Biochemist: The target is the microcin J25-processing protein McjB C-terminal domain-containing protein from Acinetobacter.

Target sequence: MEFSKFNSIENLAKSVLCCLENELKNFVFSCHKHFPRDCCDIASGLLFRVLSNEGYTGFNLIKGTDAEDDSHVWIENDRYVIDLTAHQFNNFNEPMILINKENYPLNKTPYFTIIEITDINDWSYFDILAVEFFDIFYCKYFIKSH

Starting binder: SVEEEYEELHPKLQELLKQAYAVMGEIEKNGSTRELEKELNSLRKQIKETMAQKMEKIRQLRQ

The predicted pose of the binder on its target:
């Protein structure tokens, strides 16, 4: 991935993160969610959709499930991971943006016994939830880097 | 003006979202029905159309 594209994706992911941190608590449907807890699916889905909207291809939604049927969701391309909710776990203090897959620590935990690519369009009500986010995001947080 | 048209779309979108959330809340509380799913799908189409119009106005304002 080119350095300029890396920076553009990084800045976009940071803008999504900032919007989630500041605005998710105010969404009507999300009133029971407290970022970063219980948000891995919605945060990753929103980021995936924003990257797609801006023409950054090659990322996939990944769901890892452990032996106890607990799951976590992030996005990745052929080299990098973005996990905006990694810090919901005890051993991690911050989100992970464009970290090499080799260095992604959750690949080395019991959370990843089953990994699958998910189709975001099959997620219940995601299309409606995403509109509330996109309305605020593109108005207040999106900074066109190119 | 394009700016006035853009600003008018915000309260329209918010009202549609409130209606959609109310239908989703009813489905969660009392279960889905054909009528509720039909209403939600109608709201989905209106929400998508309104958001598409809003994004087009943003694009015009950025020219």
């Amino acid at each position: 991935m080119e350095f300029s594209k890396f920076n553009s994706i990084e800045n976009l992911a940071k803008s999504v993160l900032c919007c989630l941190e500041n605005e998710l608590k105010n969404f009507v449907f999300s009133c029971h969610k407290h970022f970063p807890r219980d948000c891995c699916d919605i945060a990753s889905g929103l980021l995936f959709r924003v990257l797609s909207n801006e023409g950054y291809t090659g990322f996939n939604l990944i769901k890892g499930t452990d032996a106890e049927d607990d799951s976590h969701v992030w996005i990745e391309n052929d080299r990098y991971v973005i996990d905006l909710t990694a810090h919901q776990f005890n051993n991690f203090n911050e989100p992970m943006i464009l970290i090499n897959k080799e260095n992604y620590p959750l690949n080395k935990t019991p959370y990843f016994t089953i990994i699958e690519i998910t189709d975001i369009n099959d997620w219940s009500y995601f299309d409606i939830l995403a509109v509330e986010f996109f309305d605020i995001f593109y108005c207040k947080y999106f900074i066109k880097s190119h | 003006s394009v700016e006035e048209e853009y600003e008018e779309l915000h309260p329209k979108l918010q009202e549609l979202l409130k209606q959609a959330y109310a239908v989703m809340g009813e489905i969660e509380k009392n279960g889905s029905t054909r009528e509720l799913e039909k209403e939600l799908n109608s709201l989905r189409k209106q929400i998508k159309e309104t958001m598409a119009q809003k994004m087009e106005k943003i694009r015009q304002l950025r020219q």

Structural biologist: All structures and binding changes here are computed predictions, not measurements.

Biochemist: What does His10Lys + Leu17Tyr + Ala20Tyr do in the binder's first helix?

Structural biologist: It is predicted to be very damaging. In the parent, His10 grazes the target's Asp135, while Leu17 and Ala20 rest against target Glu132 and Ile128. The mutant cannot be placed reliably. Two tyrosines may crowd the target helix, but no single substitution can be blamed.

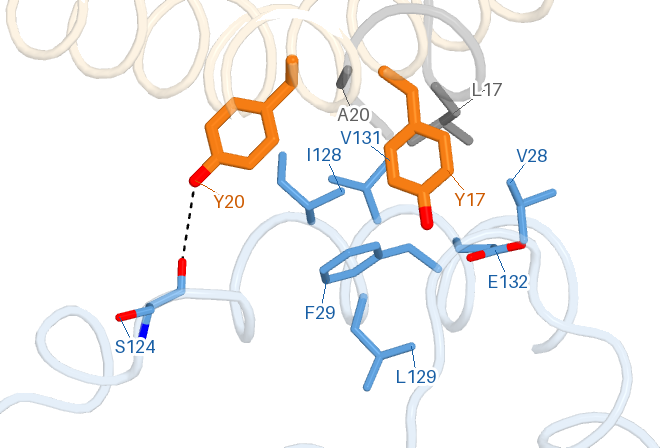
Leu17Tyr and Ala20Tyr near target Ile128 and Glu132, with old side chains gray, new ones orange and target residues blue. Only one of the repeated predictions is pictured each time, with dashes for its possible hydrogen bonds; a bond that most other predictions lack is treated as absent in the text.

Biochemist: And His10Arg + Gln60Glu?

Structural biologist: A predicted gain, so this becomes the parent. Arg10 forms a salt bridge with target Asp135, which histidine only brushed, plausibly because arginine is longer and reliably charged. Position 60, in the second helix, has no lasting contact either way. Binder Tyr6 gains hydrogen bonds to target Asp135 and contact with target Cys139, while binder Tyr21 loses its hydrogen bond to target Glu132. Arginine's own contribution is not isolated.

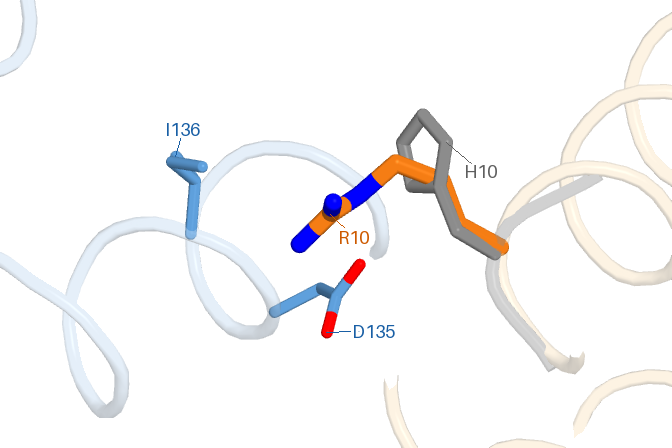
His10Arg beside target Asp135 and Ile136, with the old binder overlaid on the new pose.

Biochemist: How does Leu13Met + Ala22Lys compare?

Structural biologist: It is far inferior by the score. Leu13 lies against target Val131 and Asp135, whereas Ala22 has no steady partner. Flexible methionine might fit less snugly than branched leucine, but the mutant has no dependable pose to show this.

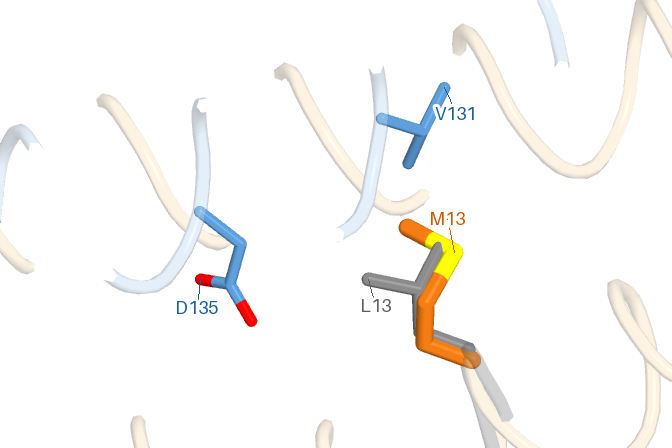
Leu13Met overlaid on the parent's pose, beside target Val131 and Asp135.

Biochemist: What about Pro11Ala + Leu17Phe?

Structural biologist: A large predicted loss. Position 11 stays out of the interface. Phe17 keeps leucine's contacts with target Val131 and Glu132 and adds Ile128. Binder Tyr21 regains its hydrogen bond, but binder Tyr6 loses its hold on target Asp135 and Cys139. These mixed changes don't readily explain so large a loss.

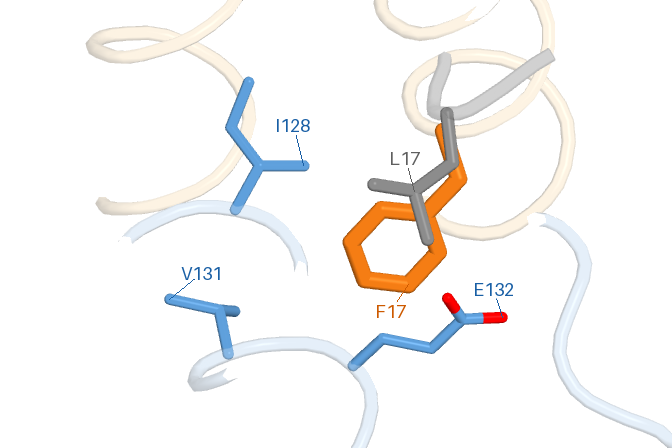
Leu17Phe with target Ile128, Val131 and Glu132.

Biochemist: And Tyr21Trp alone?

Structural biologist: That is predicted to weaken binding. Tyr21, in the first helix, meets target Val28, Phe29, Ile128 and Leu129. Tryptophan keeps all but Ile128, suggesting that the larger ring fits less well where the target's loop and helix meet.

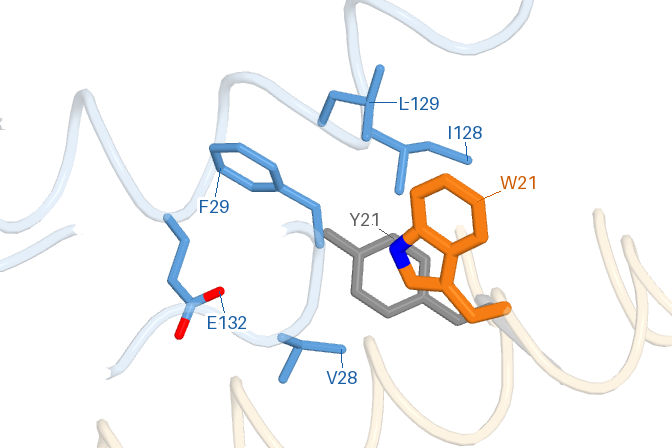
Tyr21Trp among target Val28, Phe29, Ile128 and Leu129.

Biochemist: What happens with Gln14Tyr + Leu17Phe + Leu40Tyr?

Structural biologist: It is expected to hurt badly. The parent's Gln14 skims target Val28 and Glu132, Leu17 meets target Val131 and Glu132, and Leu40, in the second helix, covers target Tyr125 and Ile128. No convincing complex emerges, perhaps because the three rings need too much room.

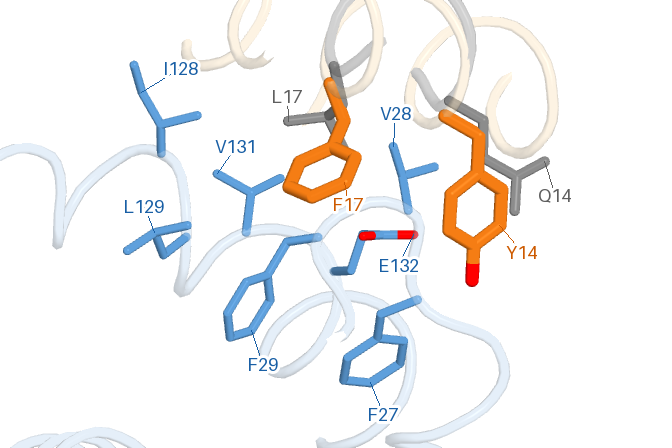
Leu17Phe and Gln14Tyr overlaid on the parent's pose, near target Val28, Val131 and Glu132.

Biochemist: In the second helix, what about Met51Phe + Lys54Thr + Arg62Met?

Structural biologist: The predicted loss is large, and the mutant's placement is uncertain. Met51 lies against target Val131 and Asp135, Lys54 pairs with that aspartate, and Arg62 hydrogen-bonds to the backbone of target Tyr138. The substitutions add a rigid ring and remove two positive charges, effects that cannot be separated here.

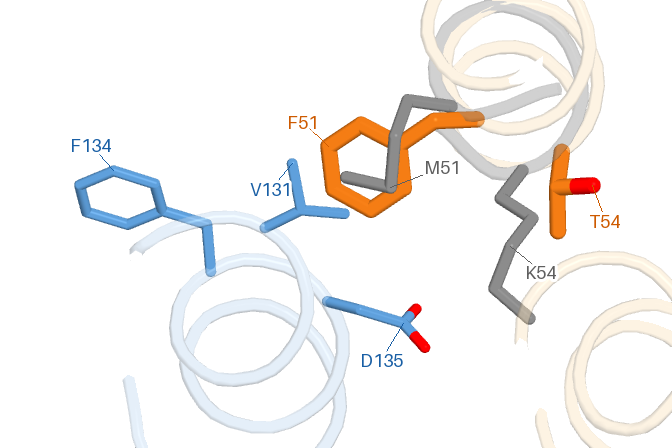
Met51Phe and Lys54Thr overlaid on the parent's pose, beside target Val131, Phe134 and Asp135.

Biochemist: And Gln14Ile + Lys18Trp + Ile58Tyr?

Structural biologist: By the score, it is far inferior. Binder Lys18 contacts target Val28, which Gln14 brushes, and binder Ile58 sits against target Tyr138 and Cys139. Extra bulk at either end could interfere, though without a trustworthy pose the cause stays open.

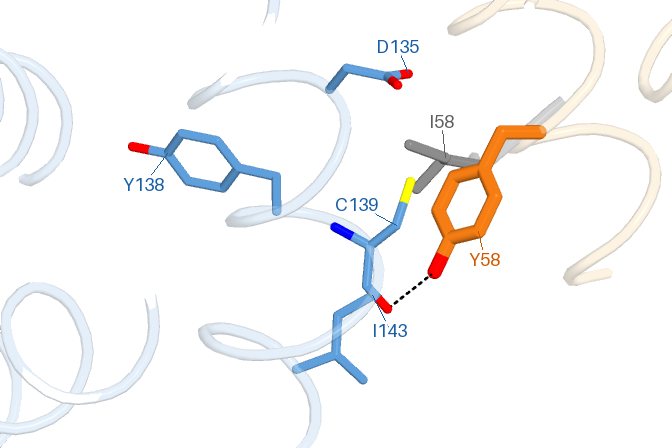
Ile58Tyr near target Tyr138, Cys139 and Ile143.

Biochemist: What does Leu17Phe do by itself?

Structural biologist: It is predicted to weaken binding greatly. Leucine fits against target Val131 and Glu132, while phenylalanine leaves the binder without a well-defined position. Hydrophobicity alone seems insufficient here: size and shape probably matter, which could also account for the earlier losses with rings at 17.

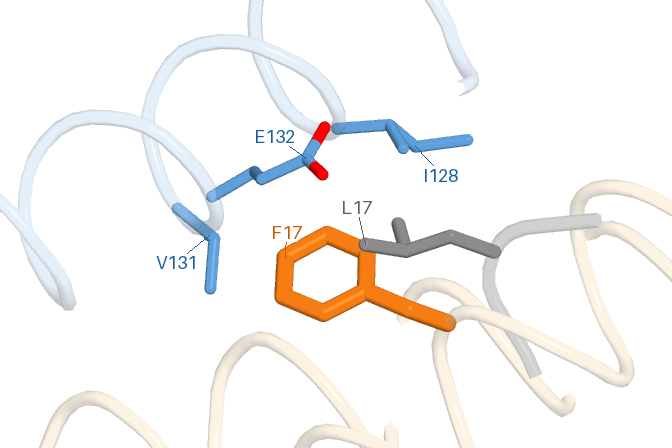
Leu17Phe beside target Ile128, Val131 and Glu132.

Biochemist: How about Met24Ile?

Structural biologist: It is predicted to be tolerated, with essentially no change, so the parent keeps methionine. Both side chains reach from the first helix to target Tyr125, and isoleucine trades target Ile128 for Phe29. One hydrophobic contact may compensate for the other.

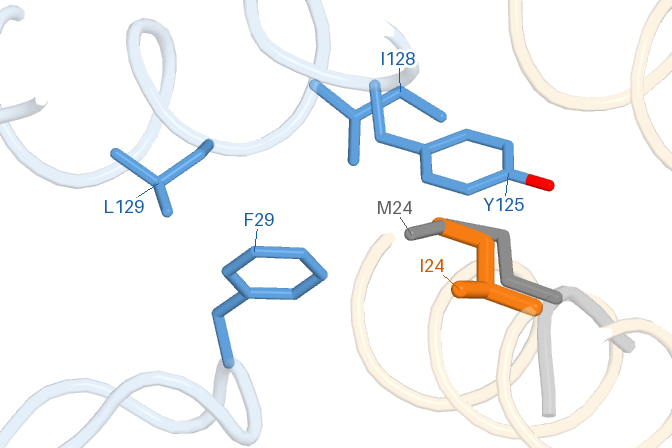
Met24Ile with target Phe29, Tyr125 and Ile128.

Biochemist: And Leu17His + Lys18Glu + Ile47Met?

Structural biologist: That is expected to hurt severely, and no reliable arrangement emerges. Leu17 and Ile47 converge from the binder's two helices on target Val131, while Lys18 touches target Val28. A polar ring, a reversed charge or a more flexible chain could each disturb this packing.

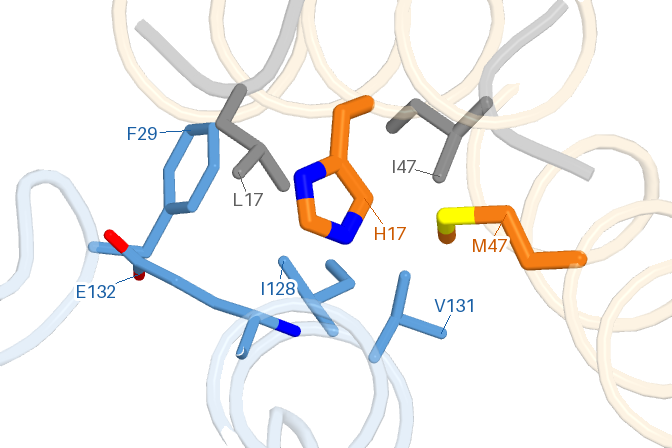
Leu17His and Ile47Met near target Ile128, Val131 and Glu132.

Biochemist: What comes of Leu13Met + Tyr21Leu?

Structural biologist: A large predicted loss, with the binding geometry unresolved. Leucine may be too short to replace Tyr21 across target Val28, Phe29, Ile128 and Leu129. However, Leu13Met, beside target Val131 and Asp135, also appears in an earlier loss, so either could be responsible.

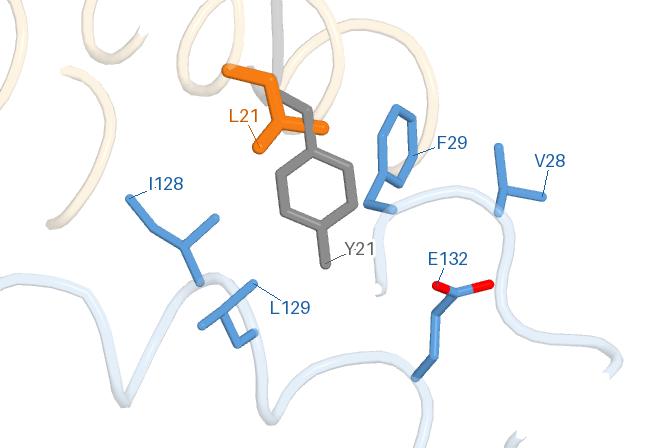
Tyr21Leu among target Val28, Phe29, Ile128 and Leu129.

Biochemist: And the single substitution Ile47Gln?

Structural biologist: It is predicted to be highly damaging. Isoleucine presses against target Val131, and the mutant has no credible pose. Burying a polar amide against valine, which offers no side-chain hydrogen bond, is probably costly.

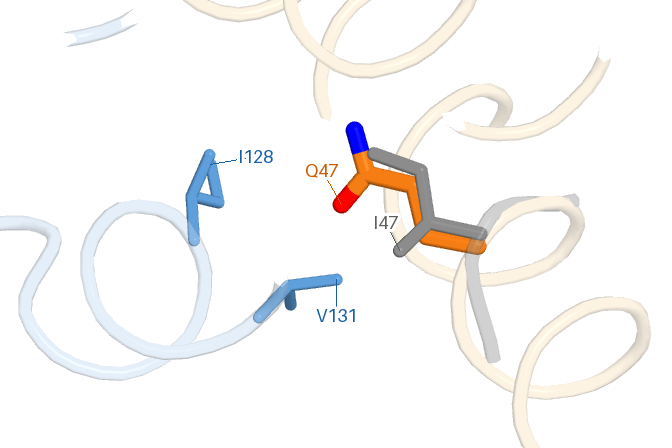
Ile47Gln overlaid on the parent's pose, beside target Ile128 and Val131.

Biochemist: How does Leu13Ile + Ile47Leu + Arg62Gln fare?

Structural biologist: It is superior by the score and becomes the parent. Ile13 keeps target Asp135 but loses Val131, while Leu47 keeps target Val131 and adds Ile128. Gln62 gives up arginine's backbone hydrogen bond, only skimming target Tyr138, Phe142 and Lys144. Binder Gln14 and Tyr21 gain hydrogen bonds to target Asp135 and Glu132, respectively, as binder Tyr6 loses its earlier gains. Subtle repacking may help, but the credit belongs to the set.

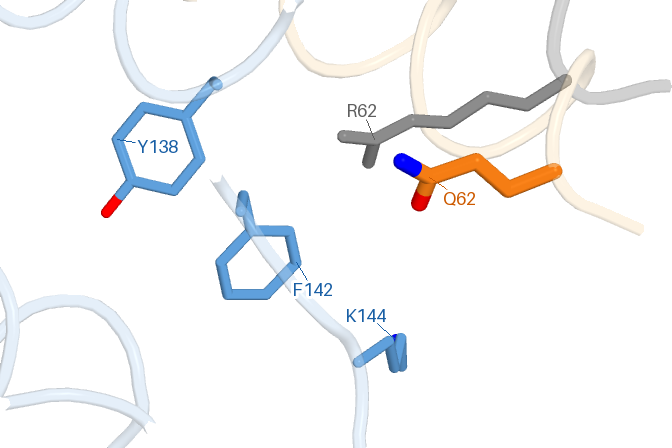
Arg62Gln near target Tyr138, Phe142 and Lys144.

Biochemist: What about Lys54Ile?

Structural biologist: It is predicted to strengthen binding and is carried forward. Lysine's salt bridge and backbone hydrogen bond to target Asp135 disappear, and isoleucine finds no steady partner. Meanwhile, binder Ile13 regains target Val131, and binder Met55 reaches target Asn53. Perhaps lysine is dispensable with binder Arg10 and Gln14 already serving that aspartate, and replacing it lets the helices settle better.

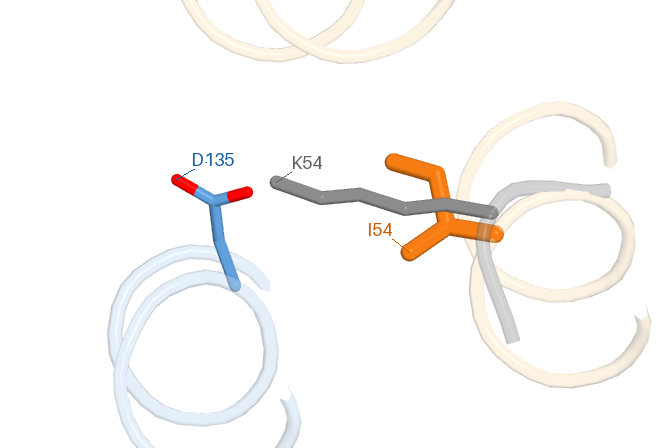
Lys54Ile with target Asp135.

Biochemist: And Tyr21Lys?

Structural biologist: The model predicts a large loss. Tyrosine contacts target Val28, Phe29, Ile128 and Glu132, hydrogen-bonding to the last, whereas lysine retains only Val28. Binder Leu17, Met55 and Arg59 also lose target Val131, Asn53 and Glu54, respectively. A positive charge apparently cannot replace the ring's broad packing, even near a glutamate.

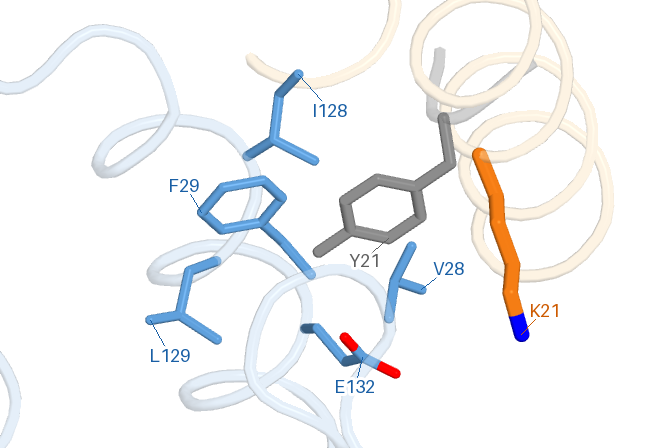
Tyr21Lys among target Val28, Phe29, Ile128 and Glu132.

Biochemist: What does Tyr6Phe + Pro11Ala + Gln19Lys do?

Structural biologist: It is predicted to be advantageous, giving a new parent. Phe6 settles against target Cys139, which tyrosine only grazed, and binder Ile58 gains contacts with target Cys139, Phe142 and Ile143. Positions 11 and 19 remain outside the interface. Dropping the hydroxyl may suit this nonpolar patch, and replacing proline may steady the first helix, but neither effect is isolated.

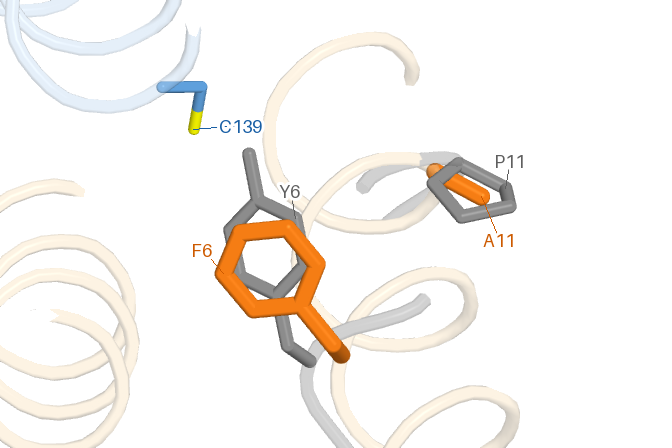
Tyr6Phe and Pro11Ala with target Cys139.

Biochemist: And Leu17Tyr + Met55Ala + Gln62Met?

Structural biologist: It is far inferior by the score and cannot be positioned with confidence. In the parent, Leu17 meets target Val131 and Glu132, Met55 meets target Asn53 and Tyr138, and Gln62 meets target Ile143 and His146. A ring at 17 is again suspect, though shortening Met55 could also cost packing.

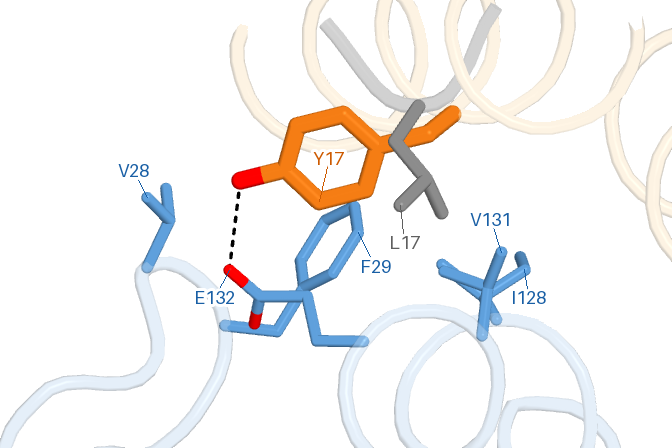
Leu17Tyr near target Ile128, Val131 and Glu132.

Biochemist: Which design is best overall?

Structural biologist: The one carrying Tyr6Phe + His10Arg + Pro11Ala + Leu13Ile + Gln19Lys + Ile47Leu + Lys54Ile + Gln60Glu + Arg62Gln. It shows a large predicted gain over the start, with a confidently modelled interface.

Its sequence: SVEEEFEELRAKIQELLKKAYAVMGEIEKNGSTRELEKELNSLRKQLKETMAQIMEKIRELQQ

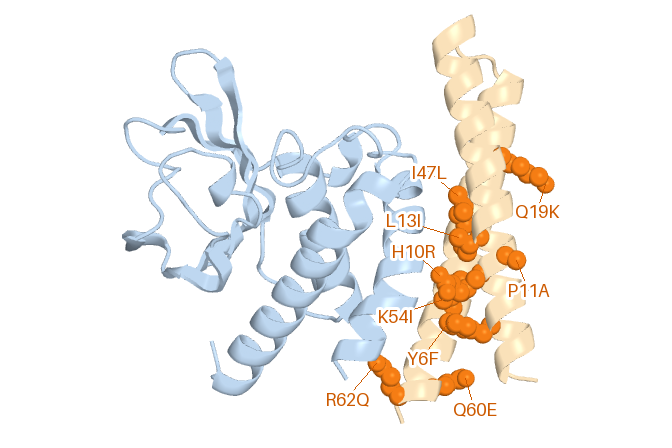
The final complex, with the target pale blue, the binder pale orange and side chains that differ from the start as orange spheres.

Biochemist: So what does this target want from a binder?

Structural biologist: The predictions favor aliphatic side chains over the target's Tyr125, Ile128 and Val131, supplied by binder Ile13, Leu17, Ala20, Met24, Leu40, Leu47 and Met51, with isoleucine tolerated at 24. They prefer tyrosine at 21, spanning target Val28 and Ile128 and hydrogen-bonding to Glu132. Nonpolar binder Phe6, Met55 and Ile58 cover the patch around target Tyr138 and Cys139.

The target's acids take polar partners in the best model: Asp135 pairs with binder Arg10 and Gln14, Asp127 with binder Arg44, and Glu54 with binder Arg59, although those last two arginines are never varied. Not every salt bridge appears worth keeping, since isoleucine is favored over lysine at binder position 54.

The clearest things to avoid, by these predictions, are phenylalanine and probably other rings at 17, lysine or tryptophan at 21, and polar glutamine at 47. Methionine at 13 is also suspect, though only from combined substitutions.